# Fitting a nanobody to an NttA domain

The surface this nanobody covers is mostly helical, edged by loops, and mixes hydrophobic side chains with polar and positively charged ones. It belongs to a T2SS substrate NttA domain-containing protein from Pseudomonadota.

Target sequence: MNVFNFGRMAGCLFLTVSIPAMANEVSREDWMNGMATALPAYFCKSDQYFRQCFNVTQIECEEMALSTTRICLAQNKNKLPAKLAMPDDGRQWGTVIGRCAGSAYGVSLHKKAVNSSKCNNADNWK

Starting nanobody: QVQLVESGGGLVQAGGSLRLSCVVSGSVSSHSNMGWYRQAPGKQRELVAAITSEDVTLYVDSVKGRFTISKDNAKKTVYLQMNSLKPEDTADYFCNLRGLFGPSSDVWGQGTQVTVSS

Predicted structure:
């Protein structure tokens, strides 16, 4: 997932006069709002682990992924910098939130996990 | 090769407290998630609390504010502190460990009984 590009788009929406061309900073709130949209969309693409390896519909996947993303963002809010320096902060914190949301997703849907050779082999998933 | 051993269950009056322990033996991935589940007679096993490899805690609504999950990585132990116990908390409590991928990575303990008398 490329959090850097997402964060720049959110930052541009708040600046009607100028685009900060050389300063690649995104406010914590804009970054968090962007992640709440981007992460569920990515997790639940048809070829993704979180869509294929749980017995869920597209809507159920997106609802659970959004719920766990919001939990993880809330729990890390005080650790996030007030402004994120892109791309390094976006990559670092995107990894933190993504791992957190993925783990919580798996725990929450524990009973719906698919038991197959593809899903049970970590090497099959990037 | 990984084994989970629960302890700390017992009989307690309503309003009382218990601390459950789950000791993990064997090699455990740093990406493993751990949780406490419970099963009352005639009911399905349900999640009570979990702690993810990223230290995120999750609780079922009925135990929020009363139960606290924690871990001690040096002792390879996961705890469930249960306060303000109610008769509806009566169940067998099971520790679970799951790696990131696949239900074949599930490990369950044998369970420890918690009985809350009114």
């Amino acid at each position: 997932m490329n959090v850097f590009n997402f964060g720049r788009m959110a930052g541009c929406l708040f600046l009607t006069v100028s685009i900060p061309a050389m300063a690649n900073e995104v406010s914590r709130e804009d970054w968090m709002n962007g992640m709440a949209t981007a992460l569920p969309a990515y997790f639940c693409k048809s070829d993704q682990y979180f869509r294929q390896c749980f017995n869920v519909t597209q809507i159920e996947c997106e609802e659970m992924a959004l719920s766990t993303t919001r939990i993880c963002l809330a729990q890390n809010k005080n650790k996030l910098p007030a402004k994120l320096a892109m791309p390094d902060d976006g990559r670092q914190w995107g990894t933190v939130i993504g791992r957190c949301a993925g783990s919580a997703y798996g725990v929450s849907l524990h009973k719906k996990a698919v038991n197959s050779s593809k899903c049970n082999n970590a090497d099959n998933w990037k | 090769q990984v084994q989970l051993v629960e302890s700390g269950g017992g009989l307690v009056q309503a309003g009382g407290s218990l601390r459950l322990s789950c000791v993990v033996s064997g090699s455990v991935s740093s990406h493993s998630n751990m949780g406490w589940y419970r099963q009352a007679p005639g009911k399905q096993r349900e999640l009570v609390a979990a702690i993810t490899s990223e230290d995120v805690t999750l609780y079922v609504d009925s135990v929020k504010g009363r139960f606290t999950i924690s871990k001690d990585n040096a002792k390879k132990t996961v705890y469930l502190q249960m306060n303000s116990l109610k008769p509806e908390d009566t169940a067998d409590y099971f520790c679970n460990l799951r790696g990131l991928f696949g239900p074949s990575s599930d490990v369950w303990g044998q369970g420890t009984q918690v009985t809350v008398s009114s």

All structures and binding changes here come from computation, not experiment. Numbering is sequential along each chain, and CDR1 to CDR3 are the nanobody's binding loops. Each step swaps residues in the running best, initially the starting nanobody.

## 1. E54P + V56I

Problem: Is the version with E54P + V56I, both in CDR2, a better binder than the running best?

Solution: No, it is predicted to be poorer. The binder's Glu54 rests against the target's Arg99 and Cys100, while its Val56 grazes the target's Ile71, Cys72, Gln75 and Cys100. The variant cannot be placed reliably. Proline's rigidity or isoleucine's bulk could be responsible.

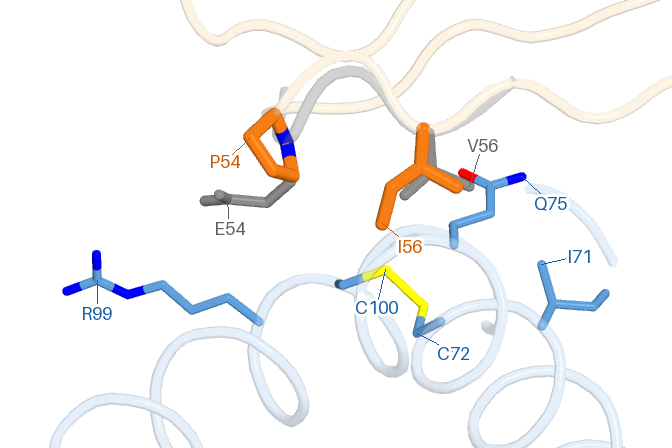
E54P + V56I overlaid on the earlier pose near target Gln75, Arg99 and Cys100, with old side chains gray, new ones orange and target residues blue. Here and below, any dashes link polar atoms that lie close in one sampled model; the text counts only contacts that most of the models share.

## 2. R98P

Problem: Consider R98P, in CDR3. Does it raise, lower or preserve binding?

Solution: It lowers predicted binding. The binder's Arg98 lies against the target's His110 and hydrogen-bonds to it. Proline cannot donate that bond and constrains the backbone, which may explain why no convincing pose emerges.

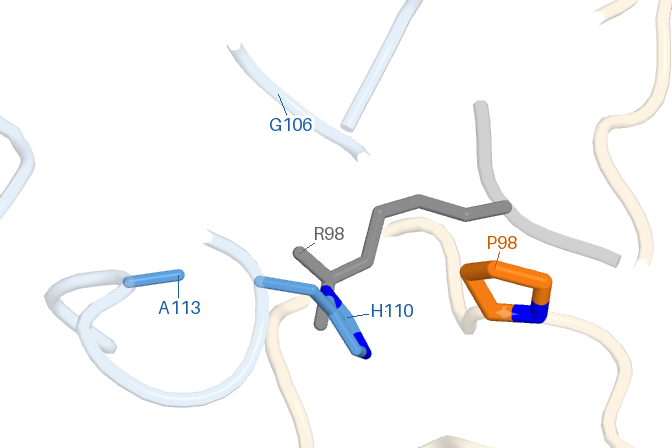
R98P beside target Gly106, His110 and Ala113.

## 3. N96L + D106Q

Problem: Should we expect N96L + D106Q, both in CDR3, to leave binding intact or change it?

Solution: Expect a change for the worse. The binder's Asn96 brushes the target's His110, and its Asp106 hydrogen-bonds to that ring. The variant's placement is uncertain. Either swap could disturb the polar surroundings of the histidine.

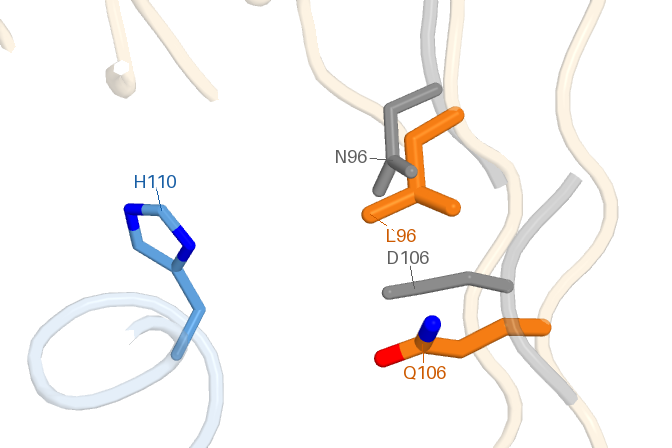
N96L + D106Q around target His110.

## 4. T52V

Problem: Does T52V, in CDR2, make a better binder than the running best?

Solution: Yes, a far better one by prediction. Both threonine and valine sit against the target's Ser103 and Ala104. Valine replaces a hydroxyl with a methyl, probably making the side chain easier to bury. Elsewhere, the binder's Asn33 trades contact with target Val107 for a hydrogen bond to target Ser103, its Leu47 meets that valine, and its Asp55 gains a salt bridge to target Lys79. T52V is carried forward.

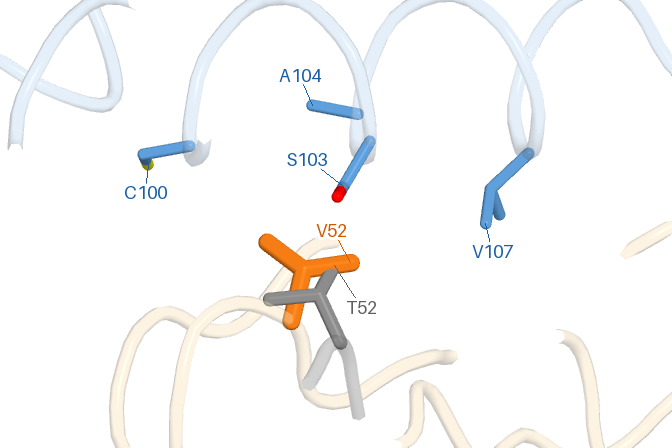
T52V with target Cys100, Ser103, Ala104 and Val107.

## 5. V56P + L100I

Problem: Take V56P + L100I, in CDR2 and CDR3 respectively. Does binding rise, fall or hold?

Solution: Predicted binding falls sharply. The binder's Val56 now nestles against the target's Gln75 and Cys100, whereas its Leu100 has no lasting contact. The variant finds no dependable pose. Proline at a contact site is the likelier cause, though the swaps are not separated.

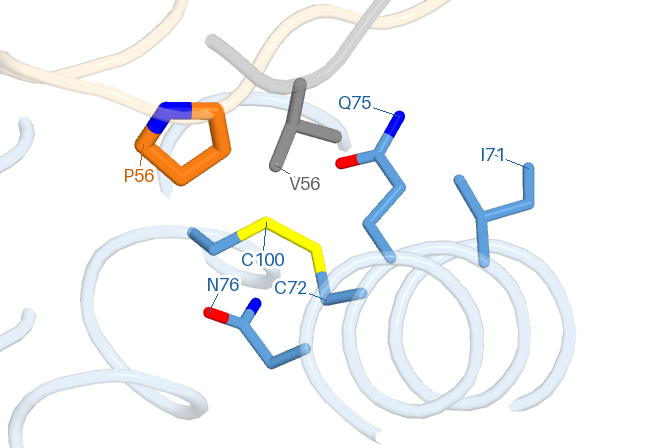
V56P near target Ile71, Gln75 and Cys100.

## 6. V56T

Problem: Should we expect V56T alone to change binding?

Solution: Yes, expect it to become much worse. Threonine keeps valine's branched shape but brings a hydroxyl to the spot beside the target's Gln75 and Cys100, and the pose becomes uncertain. With size nearly unchanged, the inference is that this position needs a nonpolar surface.

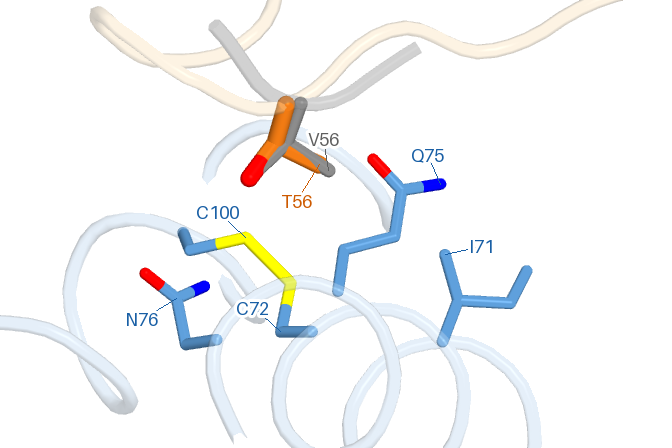
V56T near target Ile71, Gln75 and Cys100.

## 7. L58F

Problem: Is the version with L58F, in CDR2, a better binder than the running best?

Solution: No, it is predicted to be far poorer. The binder's Leu58 fills a hydrophobic patch formed by the target's Ile71, Ala104 and Val107. Phenylalanine is also hydrophobic, yet gives no trustworthy pose. Its broad, flat ring may not fit there.

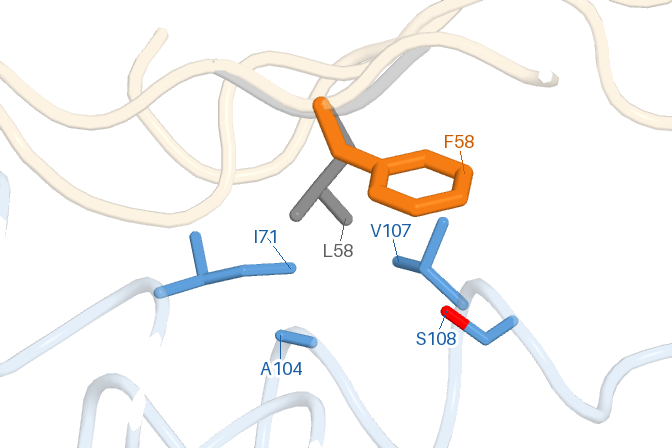
L58F overlaid on the earlier pose, with target Ile71, Ala104 and Val107.

## 8. L58A

Problem: Consider L58A. Does it raise, lower or preserve binding?

Solution: It greatly lowers predicted binding, and the variant cannot be positioned with confidence. Alanine's single methyl probably leaves the target's Ile71, Ala104 and Val107 poorly covered. With step 7, this suggests that the patch needs a particular size as well as hydrophobicity.

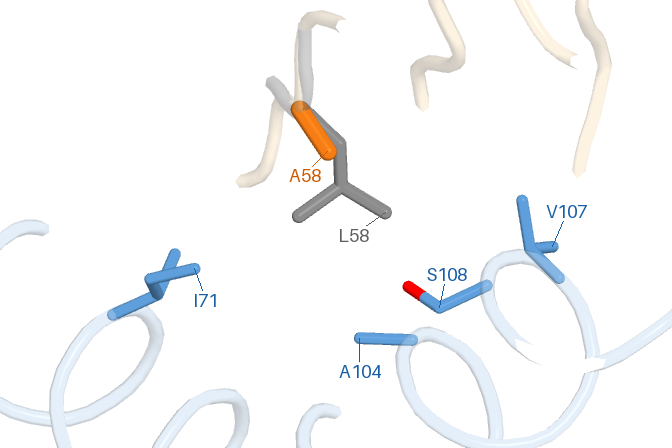
L58A overlaid on the earlier pose, with target Ile71, Ala104 and Val107.

## 9. G102N

Problem: Should we expect G102N, in CDR3, to leave binding intact or change it?

Solution: Expect it to stay about the same. The binder's Gly102 only skims the target's Asn120, whereas asparagine leans on that residue and hydrogen-bonds to its backbone. The bond may merely replace one to water. The running best keeps glycine.

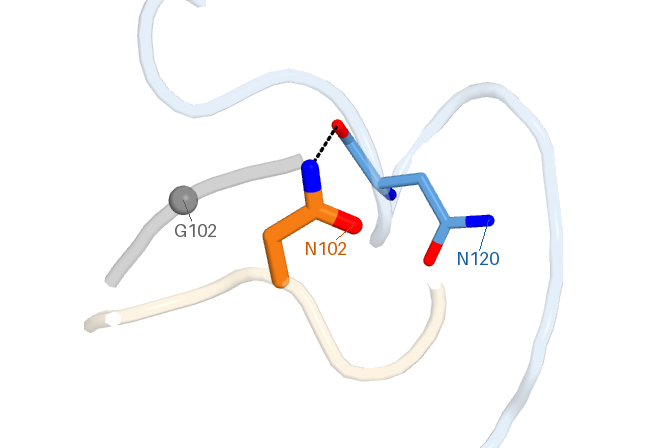
G102N beside target Asn120, with the old binder overlaid on the new pose.

## 10. G99E + F101Y

Problem: Does G99E + F101Y, both in CDR3, improve on the running best?

Solution: Yes, it is the better binder by prediction. Binder position 99 has no stable contact before or after. The binder's Phe101 just reaches the target's Ala122, but Tyr101 settles against the target's Tyr49, Ala122 and Trp125, an aromatic neighbourhood suited to a ring. The binder's Gly102 also gains a backbone hydrogen bond to target Tyr49. These contacts point to tyrosine, but glutamate could help by shaping the loop, so neither earns sole credit. Both are carried forward.

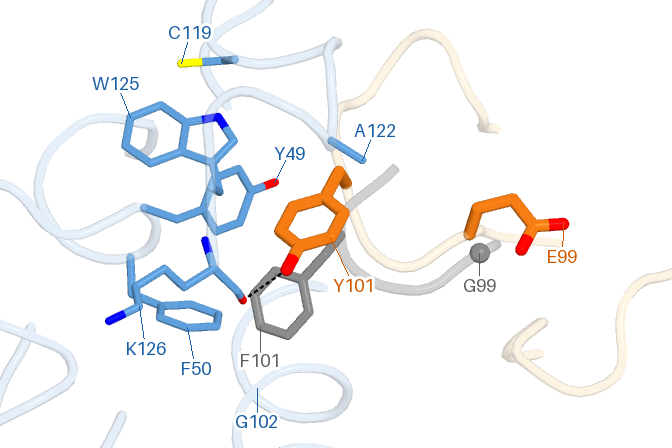
G99E + F101Y with target Tyr49, Phe50, Ala122 and Trp125.

## 11. V52T

Problem: Take V52T, which restores the starting residue. Does binding rise, fall or hold?

Solution: Predicted binding falls steeply. Threonine still meets the target's Ser103 and Ala104, but the binder loses its Asp55 salt bridge to target Lys79 and its Tyr37 hydrogen bond to the backbone of target Val107. New contacts from binder Glu54 to target Gln75 and Arg99 apparently do not compensate. The hydroxyl seems to change how CDR2 sits.

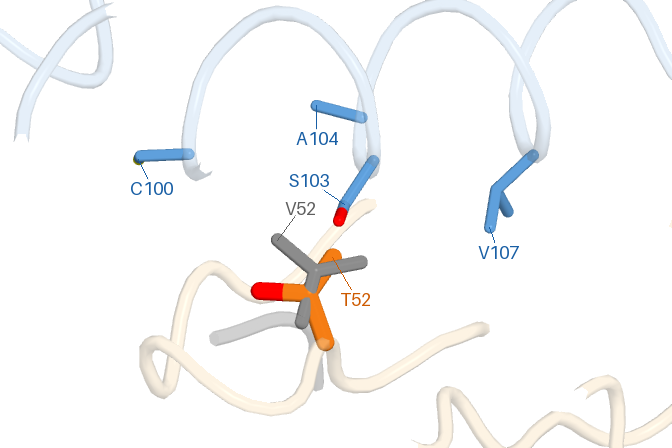
V52T with target Cys100, Ser103, Ala104 and Val107.

## 12. G102N

Problem: Should we expect G102N to change binding now that the binder carries Glu99 and Tyr101?

Solution: Yes, expect a change for the better. Its own contacts do not explain this: glycine's backbone bond to the target's Tyr49 gives way to light contact with that residue and Asn120. Elsewhere, however, binder Arg98 gains a hydrogen bond to target His110, binder Tyr101 gains one to the backbone of target Met9, and binder Leu100 meets target Arg99. Asparagine, less flexible than glycine, may steady this version of the loop. G102N joins the running best.

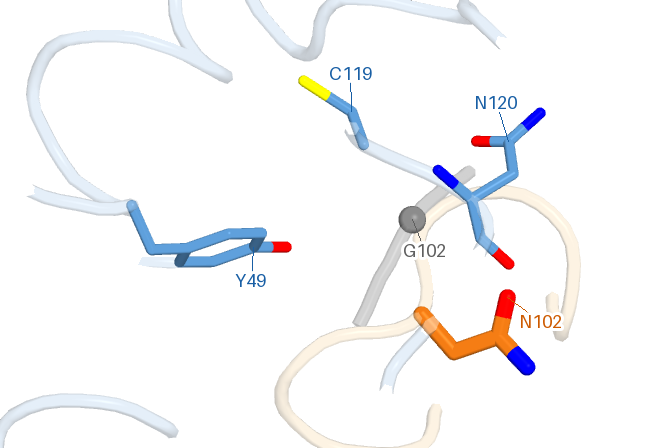
G102N near target Tyr49, Cys119 and Asn120.

## 13. D55G

Problem: Is the version with D55G, in CDR2, a better binder than the running best?

Solution: No, it is predicted to be poorer. The binder's Asp55 pairs with the target's positively charged Lys79, whereas glycine only grazes target Gln75. Binder Glu54 gains a salt bridge to target Arg99, but that seems insufficient, and binder Tyr101 loses its bond to target Met9.

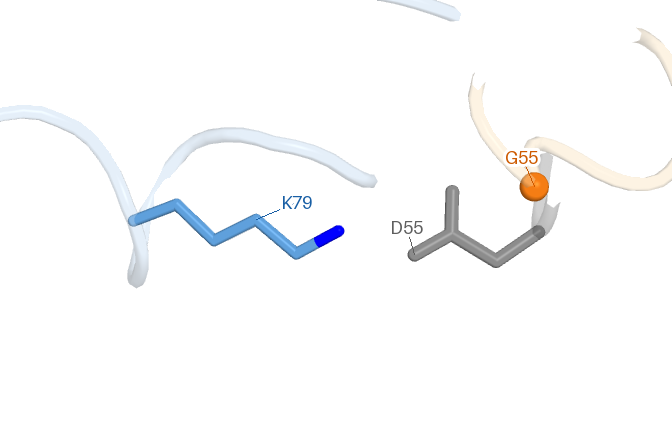
D55G beside target Lys79.

## 14. D55E

Problem: Consider D55E. Does it raise, lower or preserve binding?

Solution: It lowers predicted binding. Glutamate keeps the salt bridge to the target's Lys79, so charge alone is not enough. The binder's Tyr101 loses both its hydrogen bond and its close fit to target Met9. Perhaps the longer side chain shifts the whole nanobody slightly.

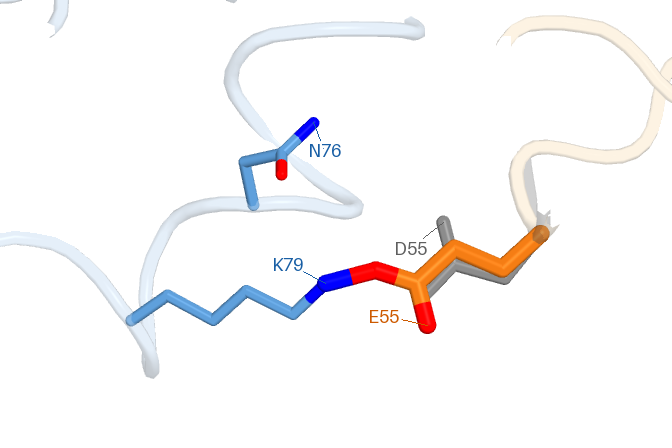
D55E beside target Asn76 and Lys79.

## 15. V52T

Problem: Should we expect V52T to leave binding intact with Asn102 in the binder?

Solution: No, expect it to become much worse. Contact with the target's Ser103 and Ala104 persists, but hydrogen bonds from binder Asn33 to target Ser103 and from binder Tyr37 to target Val107 disappear. Valine is thus favored over threonine in three different backgrounds.

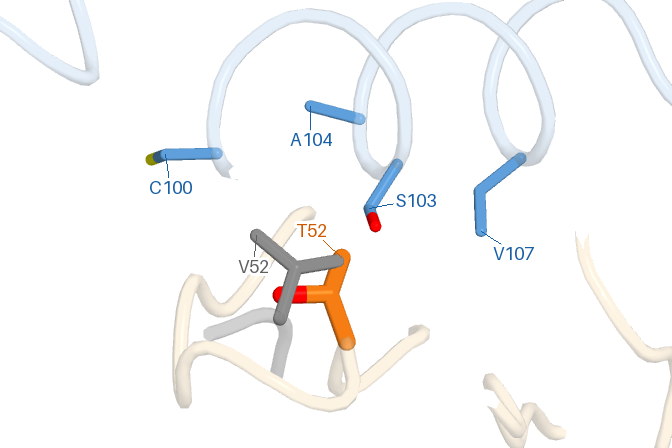
V52T amid target Cys100, Ser103, Ala104 and Val107.

## 16. D55P

Problem: Does D55P make a better binder than the running best?

Solution: No, a far poorer one by prediction. Proline gives up the salt bridge and makes only faint contact with the target's Gln75, Asn76 and Lys79. The binder's Asn33, Tyr37 and Tyr101 also lose hydrogen bonds to the target. Backbone strain on top of the missing charge could explain why it fares worse than glycine.

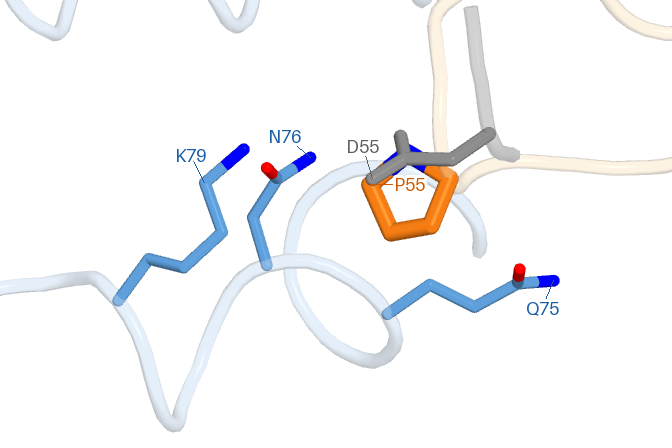
D55P near target Gln75, Asn76 and Lys79.

## 17. L58Y

Problem: Take L58Y. Does binding rise, fall or hold?

Solution: Predicted binding drops heavily. Tyrosine keeps leucine's contact with the target's Ile71 and adds a hydrogen bond to target Ser108, but leaves target Ala104. The binder's Tyr101 also loses its hold on target Met9 and Trp125. As with phenylalanine, the ring probably fits poorly, and the new bond does not make up for it.

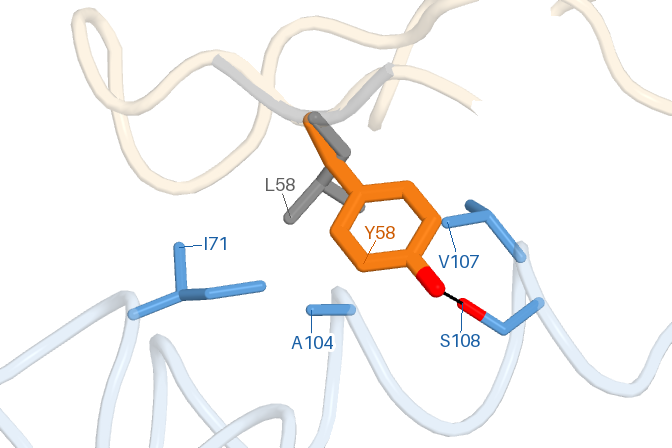
L58Y with target Ile71, Ala104, Val107 and Ser108.

## What this target wants

The best design overall comes from step 12 and carries T52V + G99E + F101Y + G102N. Its interface is modelled with confidence, and its predicted binding is far better than at the start.

Final nanobody: QVQLVESGGGLVQAGGSLRLSCVVSGSVSSHSNMGWYRQAPGKQRELVAAIVSEDVTLYVDSVKGRFTISKDNAKKTVYLQMNSLKPEDTADYFCNLRELYNPSSDVWGQGTQVTVSS

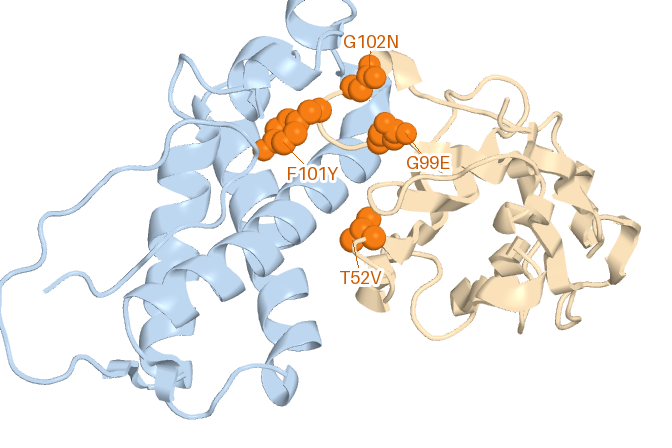
The final complex, with the target pale blue, the binder pale orange and side chains that differ from the start as orange spheres.

In CDR2, the predictions favor closely fitting aliphatic side chains: Val52 against the target's Ser103 and Ala104, Val56 against its Gln75 and Cys100, and Leu58 against its Ile71 and Ala104. They also favor the short, acidic Asp55 opposite target Lys79.

In CDR3, they favor keeping Arg98 and Asp106 as hydrogen-bonding partners for target His110, which the binder's framework residues Tyr37 and Trp108 also flank. They favor aromatic Tyr101 among the target's Met9, Tyr49, Phe50, Ala122 and Trp125, although it is tested only together with Glu99. The binder's Asn102 helps only once that pair is present.

The predictions argue against threonine at binder position 52 or 56, an aromatic ring or alanine at 58, and removing or lengthening the acid at 55. Every variant that introduces proline also fares worse. An added hydrogen bond or a preserved charge is no guarantee of better predicted binding when contacts elsewhere give way.